# Changing a nanobody against a PqqD family protein

The target is a PqqD family protein from a Gemmatimonadaceae bacterium.

Target sequence: MPLPIPHPDVIARALPDGSVLFHSSTEVYFGLNETGTLIWNALAEGAGSEEALTAAVLTRWPDASAGDVSCHVRELLADLSAEGLVVDPEAGVLRR

Starting nanobody, numbered sequentially along the chain: EVQLVESGGGLVQAGGSLRLSCVASGITVEDSILAWYRQPPGNERDWVAGIYKDSTFYADSVKGRFTVSRDNAKNTLYLQMNSLEPEDTATYYCWDFDNNIWGQGTLVTVSS

Predicted starting complex, target first:
Amino acid sequence: MPLPIPHPDVIARALPDGSVLFHSSTEVYFGLNETGTLIWNALAEGAGSEEALTAAVLTRWPDASAGDVSCHVRELLADLSAEGLVVDPEAGVLRR
Amino acid sequence: EVQLVESGGGLVQAGGSLRLSCVASGITVEDSILAWYRQPPGNERDWVAGIYKDSTFYADSVKGRFTVSRDNAKNTLYLQMNSLEPEDTATYYCWDFDNNIWGQGTLVTVSS
């Protein structure tokens, strides 16, 4: 199943313990911890599935539970969508 | 039994390149969640890169310089390391998620 992609107006800024997303059009800020940052980076680099996002986290933290990580990935994607920080790939691609 | 065997480490000058191999048995690299880690002398093991299917993941410190790949026919994982720096000096390990198995490691020393 295809994932959403980052909204083109969202800028990510690195912090020591994570990152912050800034939607330049709505001026919304959204904080990410280290795990969220890795998921966002994988999403931004074109990860094609929730399984790939889960894998990214599992490769970084070998003691993490696959079930817990998968659940957290879904929750984060839902939160990002609710905040307008990601878009349907068809909608985003239509802008070129 | 599941086994991972790294090779390709050695002494290289800063700016140089090296390719590490990790030959797997007991698993199929094509379907596996796999990673490279490294342990600098006297320090903790640090994540370097990961791979699953068509997706690759990298630590910020190596992004743009290191490339993970695999050869499914040889059941082998690779780490191509370019523009090496002295800070890359470490023992490099491959790791398999499903079995939580590490290889024995291969030493990379980058001299200035």
């Amino acid at each position: 199943m295809p994932l959403p992609i980052p909204h083109p107006d969202v800028i990510a800024r690195a912090l020591p313990d994570g990152s912050v997303l800034f939607h330049s059009s709505t001026e919304v800020y959204f904080g990410l911890n280290e795990t969220g940052t890795l998921i966002w980076n994988a999403l931004a680099e074109g990860a094609g599935s929730e399984e790939a996002l889960t894998a990214a986290v599992l490769t970084r933290w070998p003691d993490a539970s696959a079930g817990d990580v998968s659940c957290h990935v879904r929750e984060l994607l839902a939160d990002l969508s609710a905040e307008g920080l990601v878009v349907d790939p068809e909608a985003g691609v239509l802008r070129r | 039994e599941v086994q991972l065997v790294e090779s390709g480490g050695g002494l290289v000058q800063a700016g140089g390149s090296l390719r590490l191999s990790c030959v797997a048995s007991g698993i199929t690299v094509e379907d596996s969640i796999l990673a490279w880690y490294r342990q600098p002398p006297g320090n903790e093991r640090d994540w370097v890169a990961g791979i699953y299917k068509d997706s690759t993941f990298y630590a910020d410190s190596v992004k743009g310089r290191f490339t993970v790949s695999r050869d499914n026919a040889k059941n082998t994982l690779y780490l191509q390391m370019n523009s090496l720096e002295p800070e890359d000096t470490a023992t490099y390990y491959c790791w398999d998620f499903d079995n939580n198995i590490w290889g024995q490691g291969t030493l990379v020393t980058v001299s200035s």

All structures and outcomes here are computed predictions of the interface, not measurements.

## Trial 1

The binder takes two changes: isoleucine 33 to valine in CDR1, and phenylalanine 97 to methionine in CDR3. Ile33 rests on target Ala55, and Phe97 on target Leu58 and Ala66. Think of the pair as a large downgrade to predicted binding, so the starting design remains the parent.

Val33 keeps Ala55, while Met97 reaches only Leu58. Binder Phe57 picks up target Ala52, but binder Tyr37 loses target Pro62. Slimmer side chains may fill the interface less well, though neither change can be singled out.

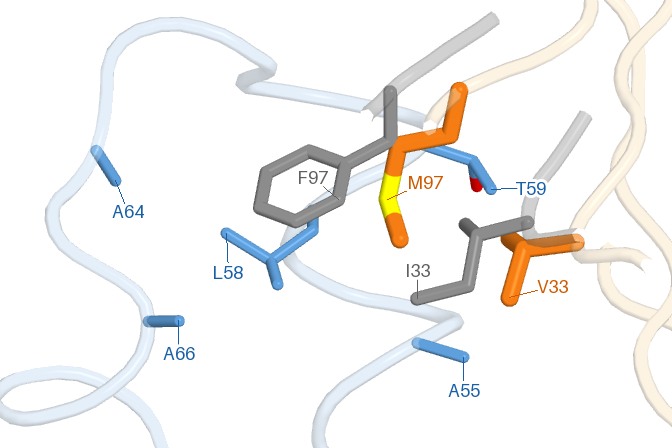
Isoleucine 33 to valine and phenylalanine 97 to methionine near target Ala55, Leu58 and Ala66, with old side chains gray, new ones orange and target residues blue. Each close-up shows one of several predicted models, with close polar atoms joined by dashes; the discussion ignores those that don't recur across predictions.

## Trial 2

Serine 55 to glutamine alters a CDR2 residue that grazes target Ala47, Gly48 and Ala52. The model says this greatly weakens the interface.

Gln55 hydrogen-bonds to the Ala47 backbone and lies against Ala47 and Ala52, so the added contacts do not explain the loss. Perhaps a longer side chain is awkward beside this target loop.

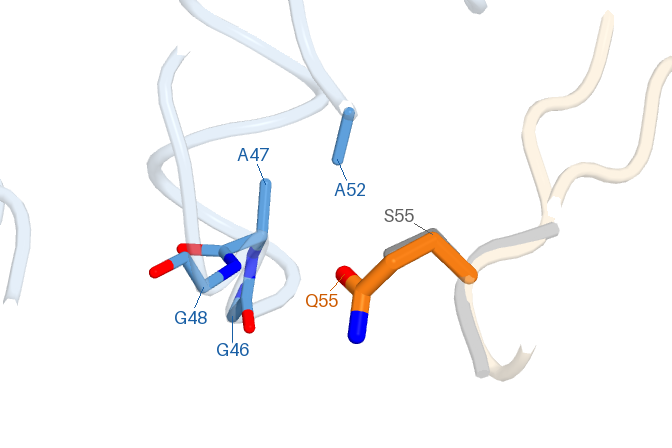
Serine 55 to glutamine beside target Ala47, Gly48 and Ala52.

## Trial 3

Tryptophan 95 to tyrosine changes the CDR3 ring that sits against target Pro62. This may render the binder far less potent than the parent, according to the prediction.

The variant cannot be placed reliably on the target. Proline stacks well on aromatic faces, and tyrosine's smaller ring may offer too little surface here.

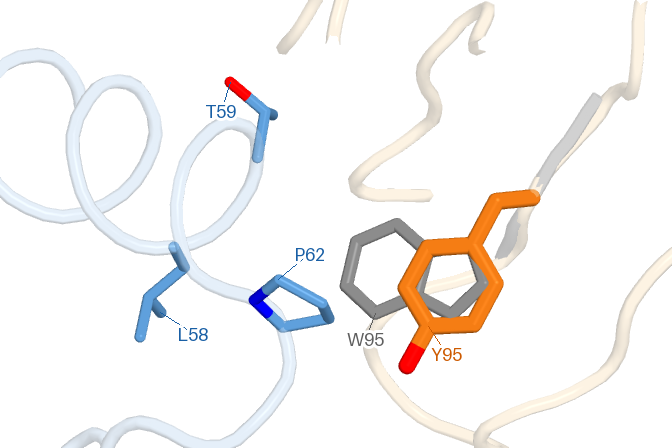
Tryptophan 95 to tyrosine, overlaid on the parent's pose near target Thr59 and Pro62.

## Trial 4

Alanine 35 to valine in CDR1 accompanies serine 55 to phenylalanine. Binder Ala35 touches target Thr59, while Ser55 skims the target's Ala47 loop. Model output for the pair: severely impaired binding.

No dependable complex emerges. Both changes add bulk, so either could crowd the target.

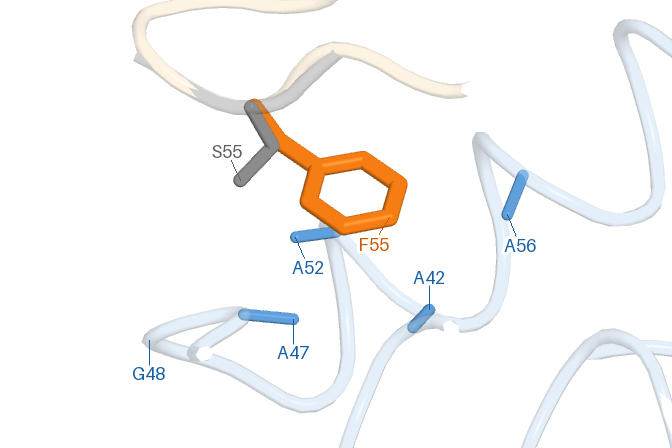
Serine 55 to phenylalanine, overlaid on the parent's pose near target Ala47, Gly48 and Ala52.

## Trial 5

This trial combines isoleucine 33 to valine, at the contact with target Ala55, and serine 55 to arginine, close to target Ala47 and Gly48. Going by the model, the combination probably impairs binding badly.

The binding arrangement is uncertain. A long, charged arginine may not suit these small target residues, but the valine could also contribute.

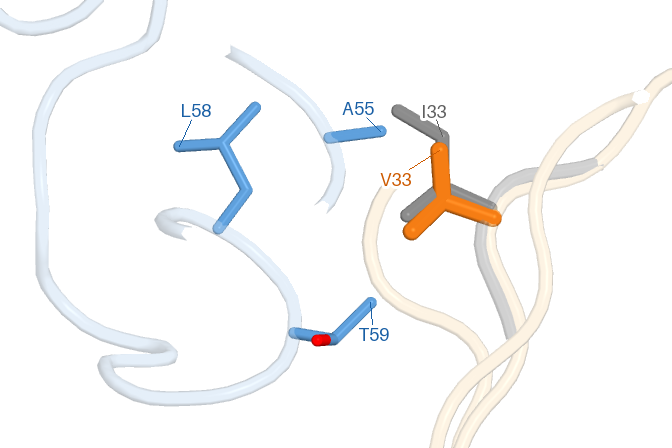
Isoleucine 33 to valine, overlaid on the parent's pose near target Ala55, Leu58 and Thr59.

## Trial 6

Serine 55 to isoleucine puts a branched hydrocarbon where the binder brushes target Ala47, Gly48 and Ala52. Once it is introduced, the predicted interaction weakens sharply.

The model finds no convincing placement. Polar glutamine and nonpolar isoleucine each do poorly alone, suggesting that size matters more than polarity here.

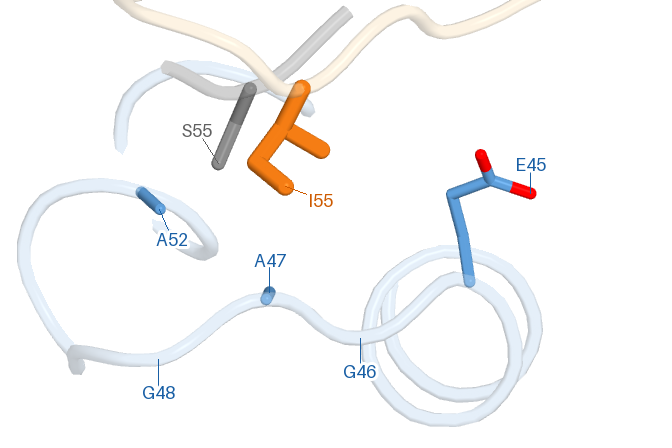
Serine 55 to isoleucine beside target Ala47, Gly48 and Ala52.

## Trial 7

Alanine 35 to histidine comes with serine 55 to methionine. The binder's alanine meets target Thr59, and its serine lies at the edge of target Ala52. Think of these changes as a major downgrade to modelled binding.

The complex is too uncertain to give contacts. Two small residues again grow together, so crowding is plausible at either site.

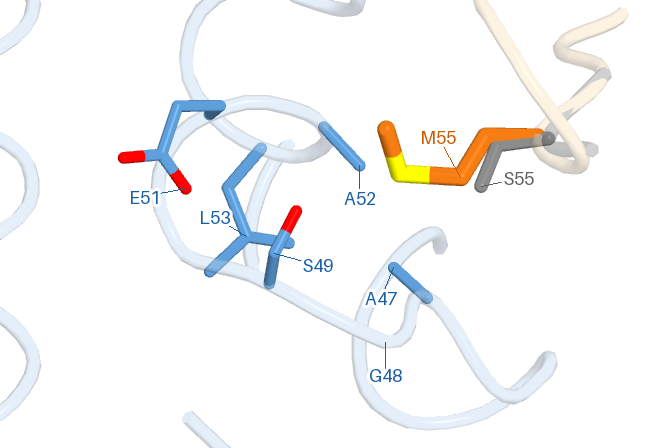
Serine 55 to methionine, overlaid on the parent's pose near target Ala47, Gly48 and Ala52.

## Trial 8

CDR2 receives glycine 50 to leucine and tyrosine 52 to methionine. Gly50 only just reaches target Thr59, while Tyr52 covers Glu51, Ala52 and Ala55 on the same target helix. The model says the pair weakens the interface drastically.

No trustworthy pose results. Leucine may occupy space the helix needs, and methionine gives up a flat ring that could cover its alanines.

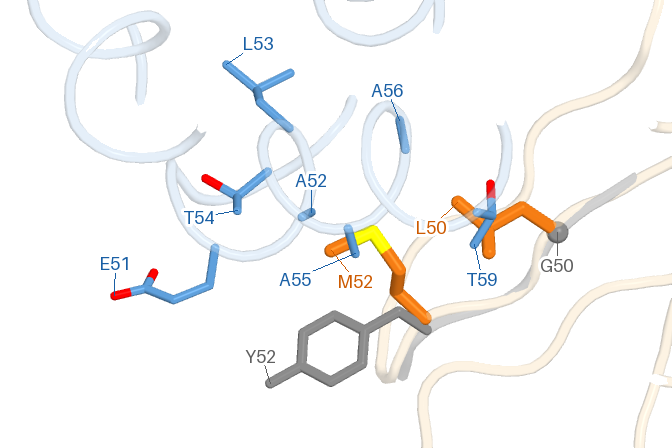
Glycine 50 to leucine and tyrosine 52 to methionine, overlaid on the parent's pose near target Glu51, Ala52, Ala55 and Thr59.

## Trial 9

Isoleucine 33 to threonine places a smaller, polar residue at the contact with target Ala55. In the prediction, this may leave the binder less potent than the parent.

Thr33 only grazes Ala55 and Thr59. Binder Phe57 trades target Ala55 for Ala52, and binder Phe97 gains target Pro62. Meanwhile binder Tyr37 loses Pro62, and binder Trp47 loses its hydrogen bond to the Thr59 backbone. Isoleucine's nonpolar bulk seems to help seat the wider interface.

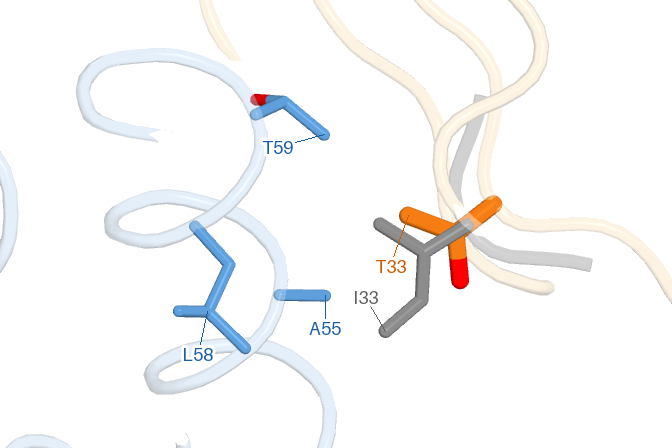
Isoleucine 33 to threonine near target Ala55, Leu58 and Thr59.

## Trial 10

Isoleucine 33 to leucine and leucine 34 to asparagine alter neighbors in CDR1. Ile33 contacts target Ala55, whereas Leu34 has little contact with target Thr59. Model output for these changes: heavily impaired binding.

The pose is unreliable. Position 34 usually faces a nanobody's core, where asparagine could disturb the fold, but different branching at 33 may also matter.

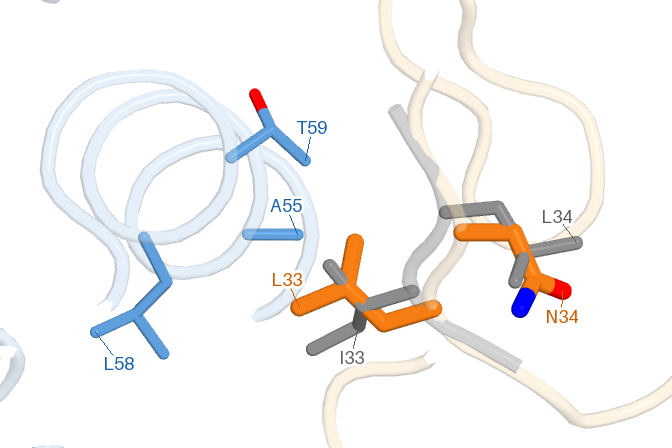
Isoleucine 33 to leucine and leucine 34 to asparagine near target Ala55, Leu58 and Thr59.

## Trial 11

Phenylalanine 97 to methionine, now alone, replaces the ring lying on target Leu58 and Ala66. It probably impairs binding, the model indicates.

Met97 keeps Leu58 and loses Ala66. A flexible, purely nonpolar chain may be a poor substitute for the ring. The drop is milder than in trial 1, suggesting that Val33 added to the loss there.

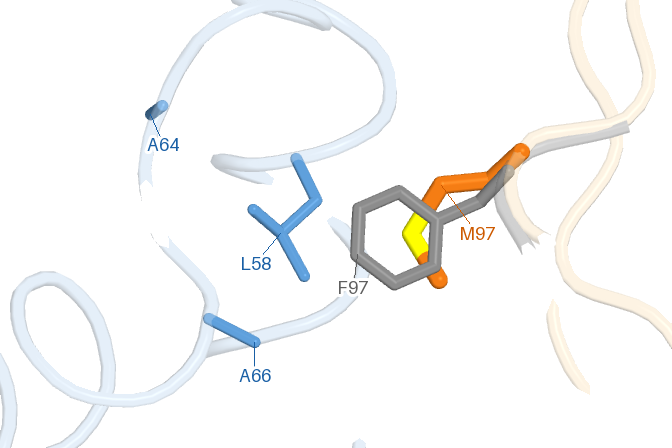
Phenylalanine 97 to methionine near target Leu58, Ala64 and Ala66.

## Trial 12

Leucine 34 to phenylalanine joins glycine 50 to leucine, at two binder positions that scarcely reach target Thr59. Once both are introduced, the computed interaction becomes far weaker.

The model cannot settle on a complex. Leu50 is shared with trial 8, which makes it a suspect, although it is never tested alone.

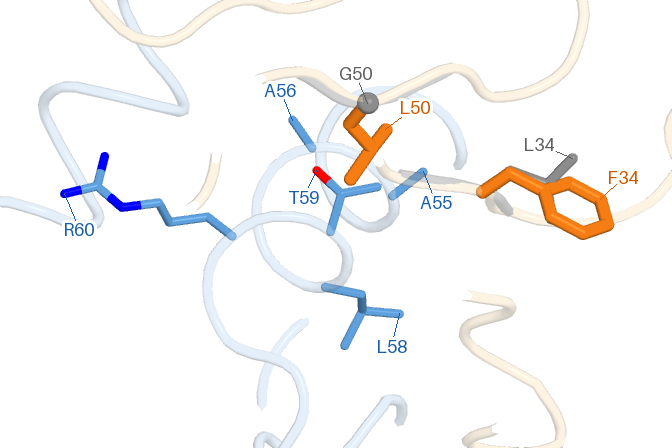
Leucine 34 to phenylalanine and glycine 50 to leucine, overlaid on the parent's pose near target Ala55, Ala56 and Thr59.

## Trial 13

The changes are leucine 34 to serine and, in CDR2, phenylalanine 57 to methionine. Leu34 is marginally in touch with target Thr59, and Phe57 nestles among target Ala42, Ala55 and Ala56. Think of the combination as a steep downgrade to expected binding.

Its placement is unresolved. Serine could leave a cavity inside the binder, or methionine could fit the alanine patch less snugly.

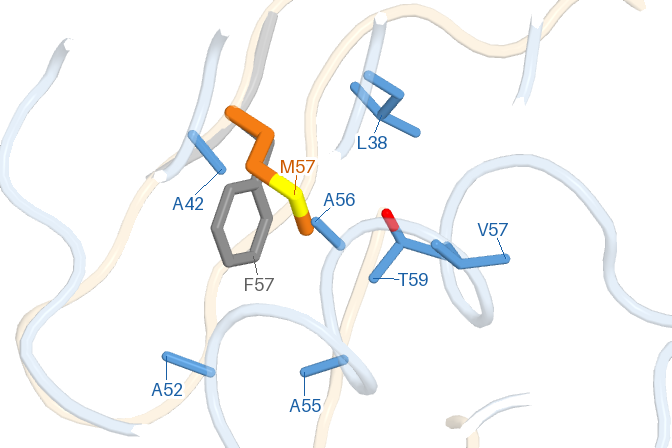
Phenylalanine 57 to methionine, overlaid on the parent's pose near target Ala42, Ala55 and Ala56.

## Trial 14

Isoleucine 33 to histidine is paired with phenylalanine 57 to lysine. Both original residues touch target Ala55, and Phe57 also meets Ala42 and Ala56. The model says the pair severely weakens the interface.

No credible pose appears. Alanine side chains offer no partner for a charge or polar ring, so either change could be costly.

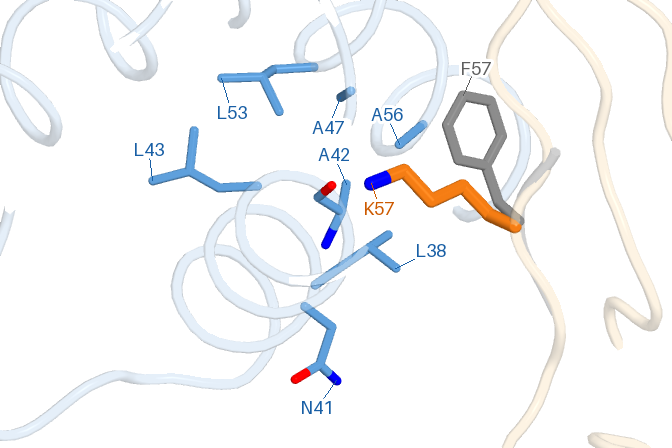
Phenylalanine 57 to lysine, overlaid on the parent's pose near target Leu38, Ala42 and Ala56.

## Trial 15

Phenylalanine 57 to tyrosine adds a hydroxyl to the ring among target Ala42, Ala55 and Ala56. This may make the binder much less potent than the parent, as modelled.

Even this small addition leaves the complex uncertain. The patch between the target's helices appears too tight or too nonpolar for a hydroxyl.

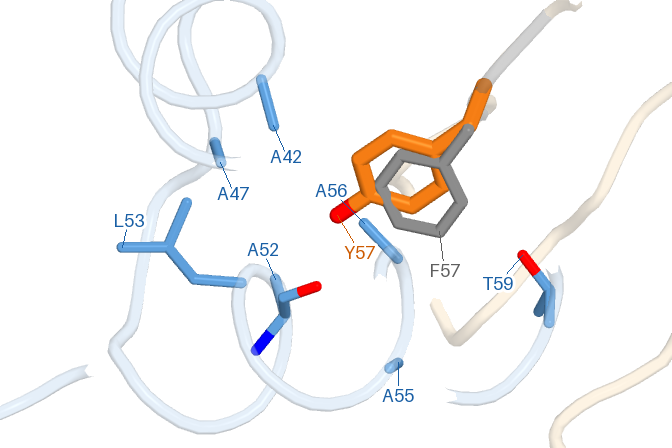
Phenylalanine 57 to tyrosine, overlaid on the parent's pose near target Ala42, Ala55 and Ala56.

## Trial 16

Isoleucine 33 to tryptophan enlarges the side chain facing target Ala55. Model output for this change: greatly impaired binding.

The binder has no well-defined position on the target. Tryptophan is probably too bulky, which, together with the threonine result, suggests a need for a medium-sized nonpolar residue.

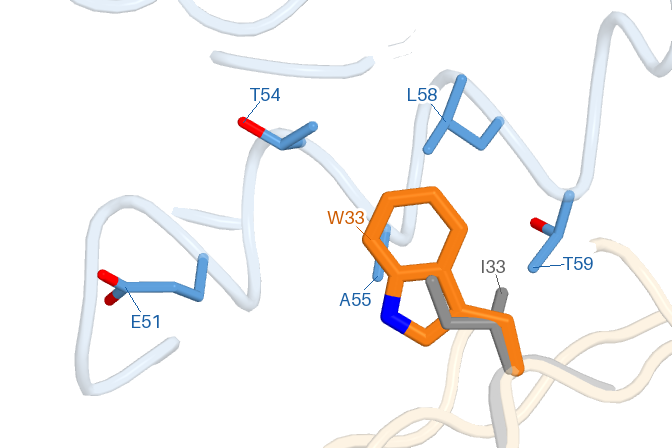
Isoleucine 33 to tryptophan, overlaid on the parent's pose near target Ala55, Leu58 and Thr59.

## Trial 17

Phenylalanine 97 to tyrosine adds a hydroxyl to the ring against target Leu58 and Ala66. This probably improves binding, by the model's estimate, and the variant becomes the parent.

Tyr97 retains Leu58 but loses Ala66, just as methionine did, so the contacts do not explain the gain. Ala66 seems dispensable, and a polar tip may suit this spot beside a target loop.

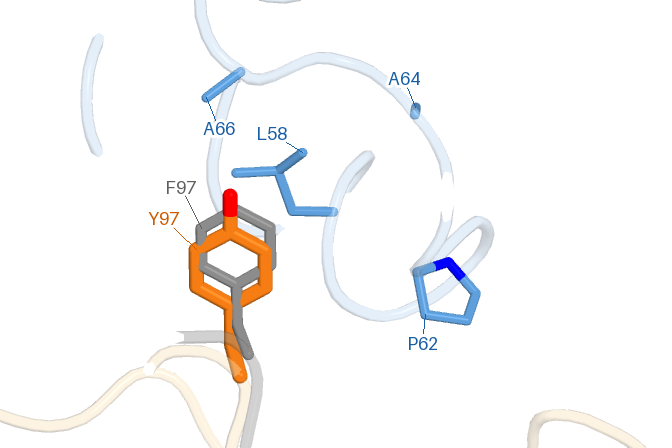
Phenylalanine 97 to tyrosine near target Leu58, Pro62, Ala64 and Ala66.

## Trial 18

CDR3 takes tryptophan 95 to leucine and tyrosine 97 to methionine. In the new parent, Trp95 lies on target Thr59 and Pro62, and Tyr97 on target Leu58. Once these changes are introduced, the predicted interaction weakens dramatically, so the parent keeps both rings.

No pose is convincing. Shrinking Trp95 and placing methionine at 97 have each been unfavorable alone, so both may contribute.

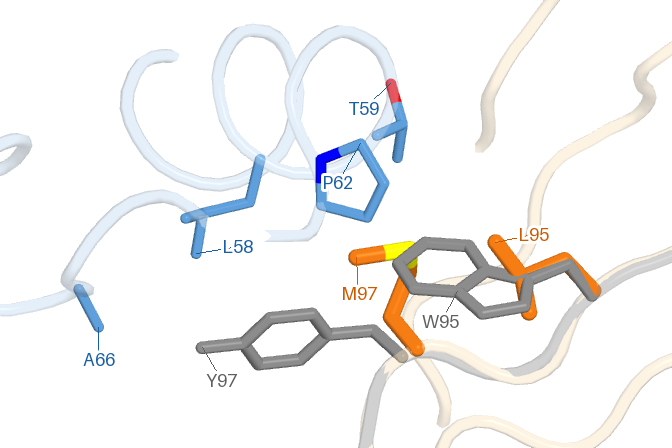
Tryptophan 95 to leucine and tyrosine 97 to methionine near target Leu58, Thr59 and Pro62.

## Trial 19

Tyrosine 52 to phenylalanine comes with tyrosine 97 to arginine. Binder Tyr52 covers target Glu51, Ala52 and Ala55, while Tyr97 touches target Leu58. Think of the pair as an upgrade to predicted binding, with both changes carried forward.

Phe52 keeps the same contacts without the hydroxyl. Arg97 stays on Leu58 and adds a hydrogen bond to the backbone of target Ala64. Arginine's nonpolar stem and polar tip plausibly suit this site, but the gain cannot be divided between the changes.

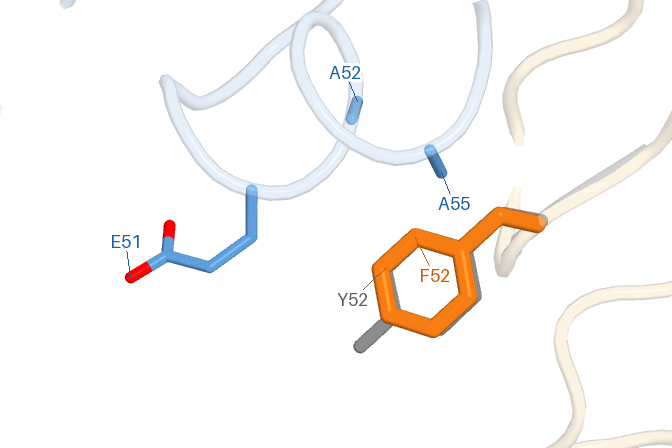
Tyrosine 52 to phenylalanine near target Glu51, Ala52 and Ala55.

## What this target wants

The best design comes from trial 19 and differs from the start by tyrosine 52 to phenylalanine and phenylalanine 97 to arginine. It is predicted to bind far better than the start, with a confidently modelled interface.

Final sequence: EVQLVESGGGLVQAGGSLRLSCVASGITVEDSILAWYRQPPGNERDWVAGIFKDSTFYADSVKGRFTVSRDNAKNTLYLQMNSLEPEDTATYYCWDRDNNIWGQGTLVTVSS

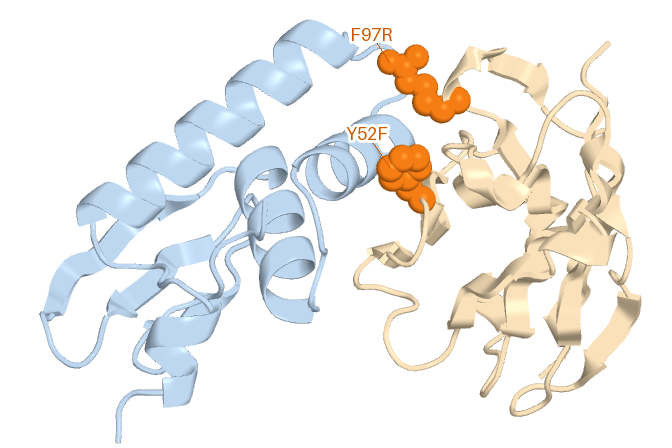
The whole final complex, with the target pale blue, the binder pale orange and the changed side chains as orange spheres.

The predictions favor close nonpolar packing on the target's alanine-rich helices. On the binder, that means isoleucine at 33 against Ala55, an aromatic ring at 52 over Glu51, Ala52 and Ala55, and phenylalanine at 57 among Ala42, Ala55 and Ala56.

Around target Thr59 and Pro62, the favored design keeps binder Ala35 and Trp95, along with framework contacts that no trial changes. Binder Tyr37 hydrogen-bonds to the backbone of Thr59 and Arg60 and touches Pro62. Binder Trp47 hydrogen-bonds to Thr59 and lies against Leu38, Thr59 and Arg60. Further away, binder Lys63 forms a salt bridge with target Glu45.

At binder position 97, the predictions favor a side chain that covers target Leu58 and ends in a polar group, as tyrosine and arginine do.

They disfavor enlarging binder Ser55, shrinking Trp95, adding a hydroxyl to Phe57, making Ile33 polar or much bulkier, and placing methionine at 97. Keeping Leu34, Ala35 and Gly50 also looks prudent, although that evidence comes only from paired changes.